User: How does a nanobody grip a mostly helical site where exposed aromatic and aliphatic side chains lie among charged ones? The target is a plasmid stabilization protein.

Target: MEKDRFNEKFVCLSQENLKAEILSIEKHIPLFKNDIKKIKDKNILLRILWVMFEIEDDYTKGAMKKSDLRGIRTYKFYIDTIYYRLAYYAVEDKKDISIVFLSIEKREDIYDKLKIYFSKKKTLLKEIKKYGL

Starting binder: EVQLVESGGGLVQAGESLRLSCAASGSISDIKLTGWYRQPPGKQREGVAAIILEEYAMYAESVKGRFAISKANAKNTVYLQMNSLRPEDTAVYYCKVYKDGDRYWGQGTQVTVSS

The predicted pose of the binder on its target:
Amino acid sequence: MEKDRFNEKFVCLSQENLKAEILSIEKHIPLFKNDIKKIKDKNILLRILWVMFEIEDDYTKGAMKKSDLRGIRTYKFYIDTIYYRLAYYAVEDKKDISIVFLSIEKREDIYDKLKIYFSKKKTLLKEIKKYGL
Amino acid sequence: EVQLVESGGGLVQAGESLRLSCAASGSISDIKLTGWYRQPPGKQREGVAAIILEEYAMYAESVKGRFAISKANAKNTVYLQMNSLRPEDTAVYYCKVYKDGDRYWGQGTQVTVSS
Repeated sequence: MEKDRFNEKFVCLSQENLKAEILSIEKHIPLFKNDIKKIKDKNILLRILWVMFEIEDDYTKGAMKKSDLRGIRTYKFYIDTIYYRLAYYAVEDKKDISIVFLSIEKREDIYDKLKIYFSKKKTLLKEIKKYGL
Repeated sequence: EVQLVESGGGLVQAGESLRLSCAASGSISDIKLTGWYRQPPGKQREGVAAIILEEYAMYAESVKGRFAISKANAKNTVYLQMNSLRPEDTAVYYCKVYKDGDRYWGQGTQVTVSS
């Protein structure tokens, strides 16, 4: 009955409920939402959430991108032997820090993915501001 | 506001165990993250263990299988059981809670592991 207790009173978060918690806690663009929706492994989702909190503690952990993606940061982390890359945009205005999560990807091509996504937009920053900057 | 005070640190020899406690001055229920972090000498602070969404314990790879995080909501206390300690576990250990959109940190407790 311990499982049933978690399912009813202490919600044992389903994959869907965990995704909803991730998406309700942090500001993000639709690309990030779609990326999260594709992830089937709860342990990966939990690790992503922990990484999101670590970035909130120190947004400079991620490497800043150059050229047409300037301002975007990516943070690389492992789950077992697989790289994941989490992309976000952070703006510090005086002492206020605003963070918007952009994409999560396990392949080396997150840079190209972001370039394609933003190629249809007038400016990167203007598009990101729509979602909580 | 939540105030956090760590205790239980000290000097131990490699292979020994310690249990850290983090006493909270306010309720620690309904918390998105409760965790232990450490800052080794001359290095950046790093995550050690966390209870996420009141349900899931996660660990840094370097401590998995040796450390265990727990919390007692009725006592407003978070614990870190540290077994099979190694010299590289030497650090100041901090507890953290993320409650109602705000982050709260303790002042830290020193753990020193001699060979």

Advisor: It has to cover the greasy surface without stranding charges away from water or a partner. Every structure and binding verdict here comes from prediction, not measurement. Each variant is compared with the template, the best design so far.

User: Is Y98→D, in the binder's CDR3, worth keeping?

Advisor: No, predicted binding declines sharply. Y98 rests against target F53, whereas the variant has no reliable pose. Aspartate probably both uncovers that ring and brings negative charge toward target E56.

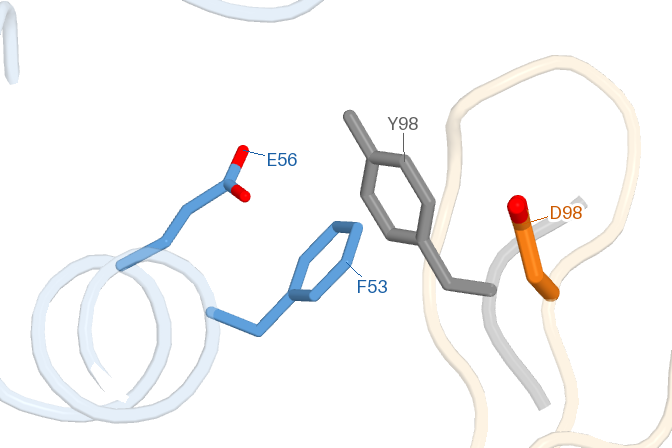
Y98→D overlaid on the template's pose beside target F53 and E56, with the old side chain gray, the new one orange and target residues blue. Throughout, dashed lines are the polar contacts of just the one model drawn; only those that persist from model to model count as bonds in the text.

User: Is Y56→F in CDR2 likely to make the binder stickier?

Advisor: No, it is predicted to be less sticky. Y56 touches target L13 and L46 and hydrogen-bonds to the L13 backbone. Phenylalanine lacks the hydroxyl, which may explain the loss, though its placement is uncertain.

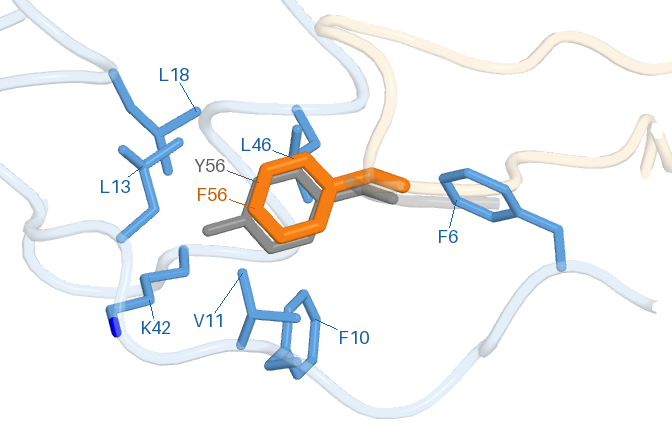
Y56→F among target F10, L13 and L46.

User: Does R103→D in CDR3 give a stronger binder, a weaker one or no change?

Advisor: A much weaker one, by prediction. R103 forms a salt bridge with target D57 and a hydrogen bond to the backbone of target E56. No dependable pose emerges with aspartate, which would presumably repel both acids.

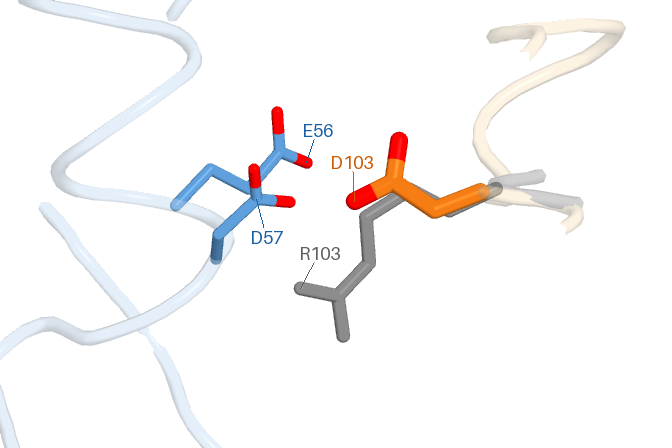
R103→D overlaid on the template's pose, with target E56 and D57.

User: Which binds more tightly, the template or the variant with K32→P in CDR1?

Advisor: The template, by a wide computed margin. K32 pairs with target E21 and lies against target I25. The variant cannot be placed with confidence; proline removes the charge and may also distort the loop.

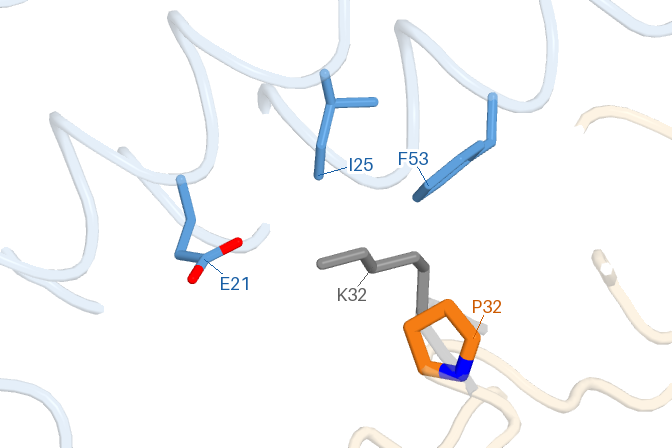
K32→P overlaid on the template's pose, with target E21, I25 and F53.

User: Following L53→A in CDR2, how does the binder compare?

Advisor: It is predicted to bind worse. L53 nestles among target L13, E21 and L49. Alanine is probably too short to fill that space, although the variant's contacts are unresolved.

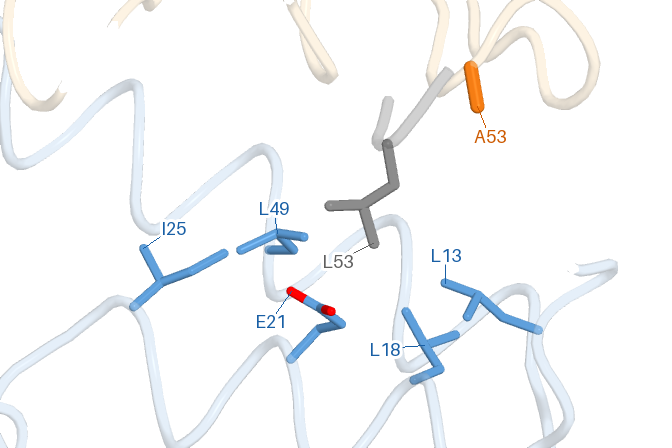
L53→A overlaid on the template's pose, near target L13, E21 and L49.

User: Would Y98→R in CDR3 be worth adopting?

Advisor: Yes, predicted binding improves, and this becomes the template. Arginine keeps tyrosine's contact with target F53, adding a salt bridge to target E56 and a hydrogen bond to the backbone of target I25. Its long stem and positive tip seem suited to this border between greasy and acidic surface. Elsewhere, binder Y56 gains target F10, while binder L53 loses target L13.

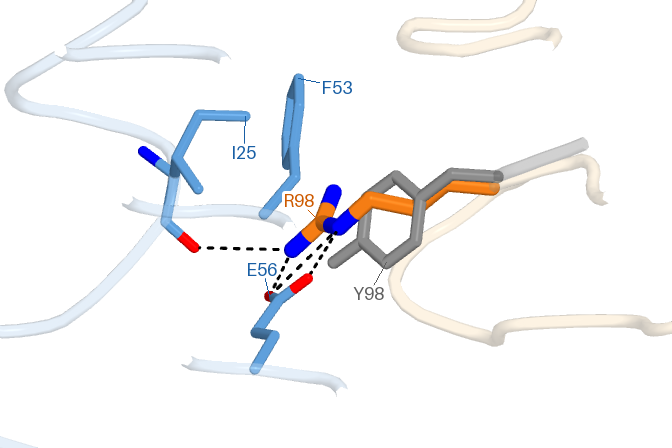
Y98→R with target I25, F53 and E56.

User: Is A57→P in CDR2 likely to make it stickier?

Advisor: Yes, it is expected to be stickier, and the proline is carried forward. A57 touches target F6, while P57 has no lasting contact, although binder L53 regains target L13. The contacts do not readily explain the gain; proline might steady the loop.

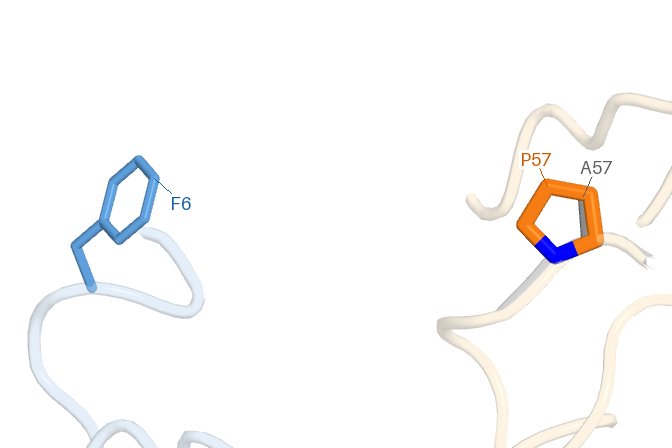
A57→P beside target F6.

User: Where does L33→S in CDR1 fall: stronger, weaker or unchanged?

Advisor: Much weaker, as modelled. Both side chains touch target F53, but small, polar serine probably covers it poorly. Other binder residues suffer too: K32 loses target I25, R98 loses a salt bridge it has in this template with target E26, and R103 no longer leans on target E56.

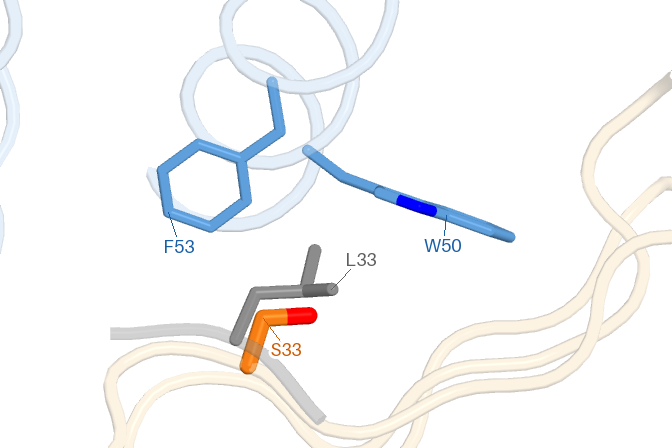
L33→S with target W50 and F53.

User: Between M58→D in CDR2 and the template, which holds tighter?

Advisor: The predictions favor the template by far. M58 lies against target L46, R47 and W50, and the variant finds no convincing arrangement. Even with that arginine nearby, burying a carboxylate beside leucine and tryptophan is likely costly.

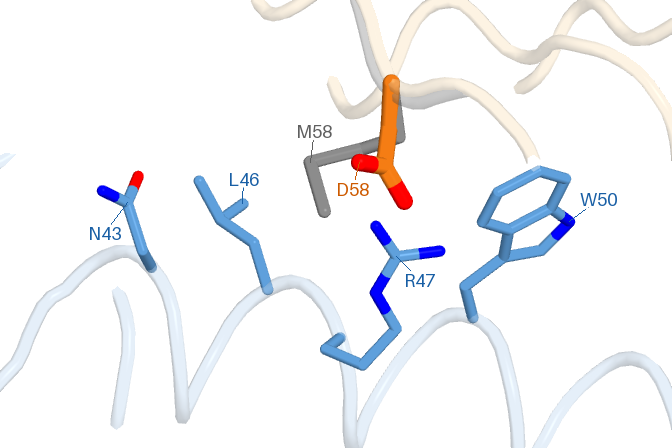
M58→D overlaid on the template's pose, with target L46, R47 and W50.

User: How does binding compare after Y56→W in CDR2?

Advisor: It is predicted to be comparable, so the template keeps tyrosine. Tryptophan gives up target L13, including the hydrogen bond, but retains target L46 and reaches target F10 and K42. The larger ring may repay the lost bond in a way phenylalanine cannot.

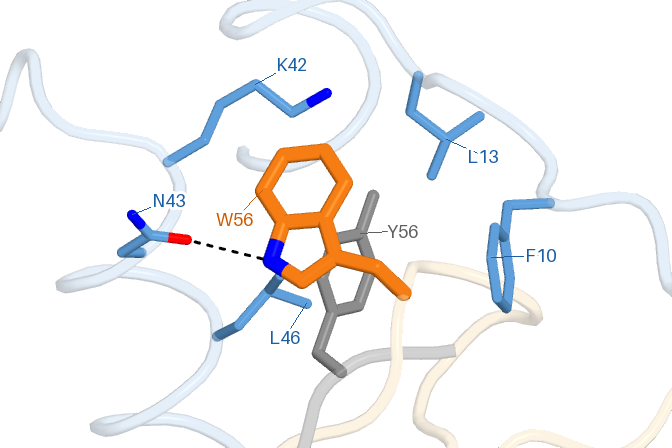
Y56→W among target F10, L13, K42 and L46.

User: Would L53→P in CDR2 be worth keeping?

Advisor: No, computed binding falls steeply. Of leucine's target partners L13, E21 and L49, proline keeps only E21. The binder shifts: its framework Y37 gains target F53 and D57, but its K32 loses target E21 and I25, and its I52 loses target W50. Together with alanine, this suggests that leucine's reach matters.

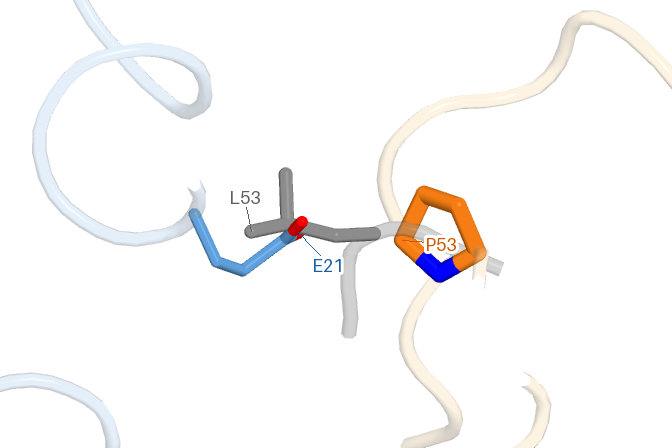
L53→P near target E21, with the old binder overlaid on the new pose.

User: Does K96→G in CDR3 make the binder stickier?

Advisor: No, it is modelled as less sticky. The salt bridge to target D57 disappears, and glycine makes no stable contact. In a shifted pose, binder R98 picks up D57 but drops target E26, a rearrangement that apparently does not make up for the lysine.

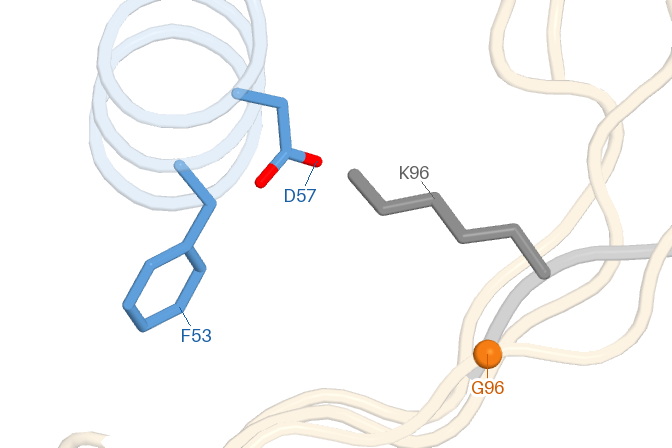
K96→G with target F53 and D57.

User: How would you sort the reversion R98→Y: stronger, weaker or no change?

Advisor: Far weaker, in the prediction. Tyrosine still meets target F53 but forfeits the salt bridges to target E26 and E56. This supports the inference that arginine's advantage lies in its charge.

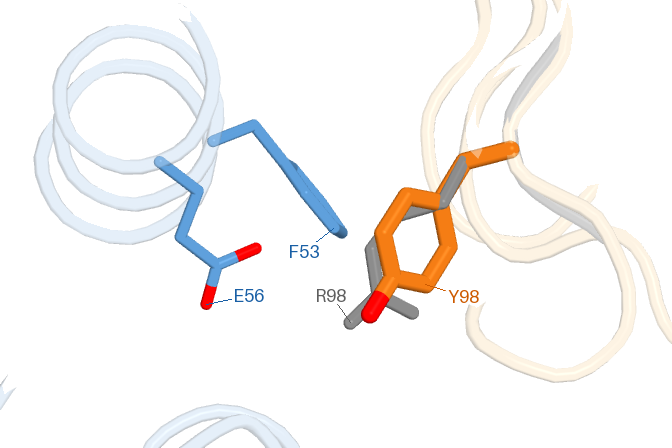
R98→Y with target F53 and E56, the old binder overlaid on the new pose.

User: Which binds more tightly, K32→V in CDR1 or the template?

Advisor: The template is expected to, by a lot. Valine cannot reproduce lysine's salt bridge to target E21, and no trustworthy pose shows whether it reaches target I25. Since valine and proline both fare badly, length and charge probably matter beyond any backbone effect.

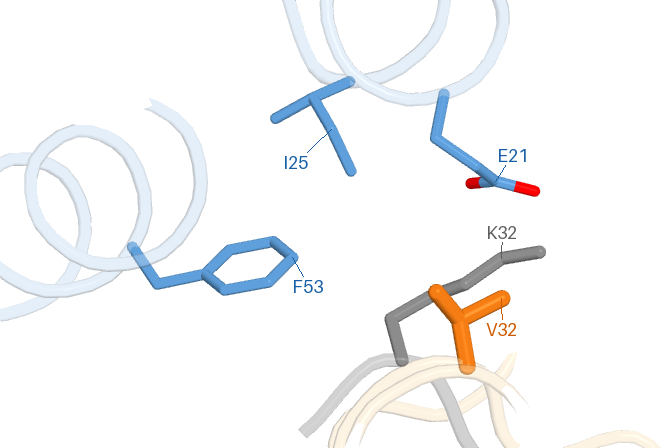
K32→V with target E21, I25 and F53.

User: Following E55→R in CDR2, how does the binder compare?

Advisor: It is predicted to bind better and becomes the template. Glutamate only grazes target F10, V11 and L13, whereas arginine settles against target K9, F10 and L13. The fuller contact seems to outweigh both the like charge of K9 and binder L53 losing target L13.

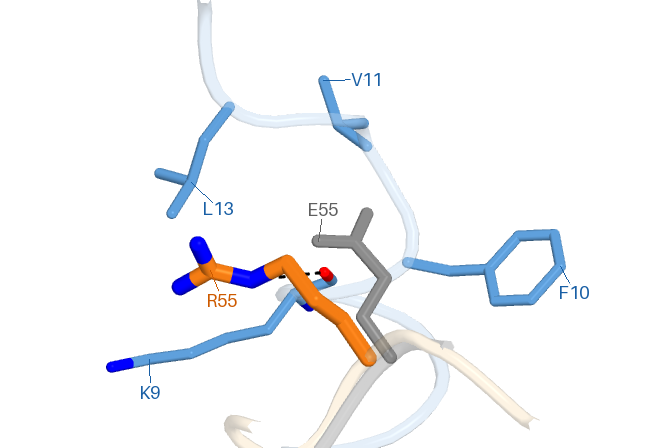
E55→R with target K9, F10, V11 and L13.

User: Is the substitution L33→I in CDR1 worth adopting?

Advisor: No, predicted binding declines. Isoleucine touches target F53, as leucine does. Binder Y37 loses target E54, while binder Y56, K96 and R98 gain contacts, so the contacts offer no clear explanation. Branching nearer the backbone may fit less well.

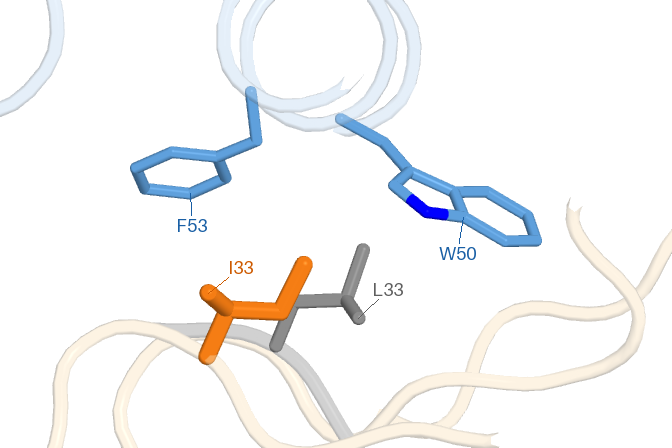
L33→I with target W50 and F53.

User: Which design is best overall?

Advisor: The one carrying E55→R, A57→P and Y98→R. It is predicted to bind far better than the start, with a confidently modelled interface.

Final binder: EVQLVESGGGLVQAGESLRLSCAASGSISDIKLTGWYRQPPGKQREGVAAIILERYPMYAESVKGRFAISKANAKNTVYLQMNSLRPEDTAVYYCKVRKDGDRYWGQGTQVTVSS

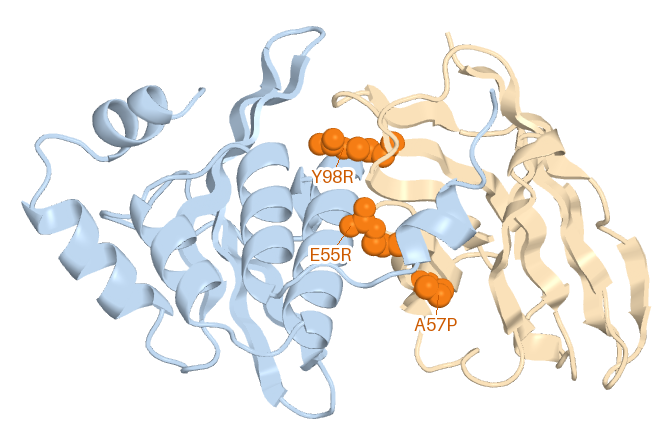
The final complex, with the target pale blue, the binder pale orange and the side chains from E55→R, A57→P and Y98→R as orange spheres.

User: What does this target want from a binder?

Advisor: The predictions favor a hydrophobic center with long, positive side chains along its acidic edge. In the center, binder L33, I52, L53 and M58 cover target L46, L49, W50 and F53, and binder Y37 hydrogen-bonds to W50. At the edge, binder K32 pairs with target E21, binder R98 with target E26 and E56, and binder K96 and R103 with target D57.

In the binder's CDR2, they favor arginine at 55, proline at 57, and either tyrosine or tryptophan over phenylalanine at 56. They disfavor aspartate at binder positions 58, 98 and 103, removing the positive side chains at 32, 96 or 98, and shortening leucine 33 or 53; even isoleucine falls short at 33. Proline needs judging by position: it is favored at 57, but not at 32 or 53, where it replaces a long side chain that engages the target.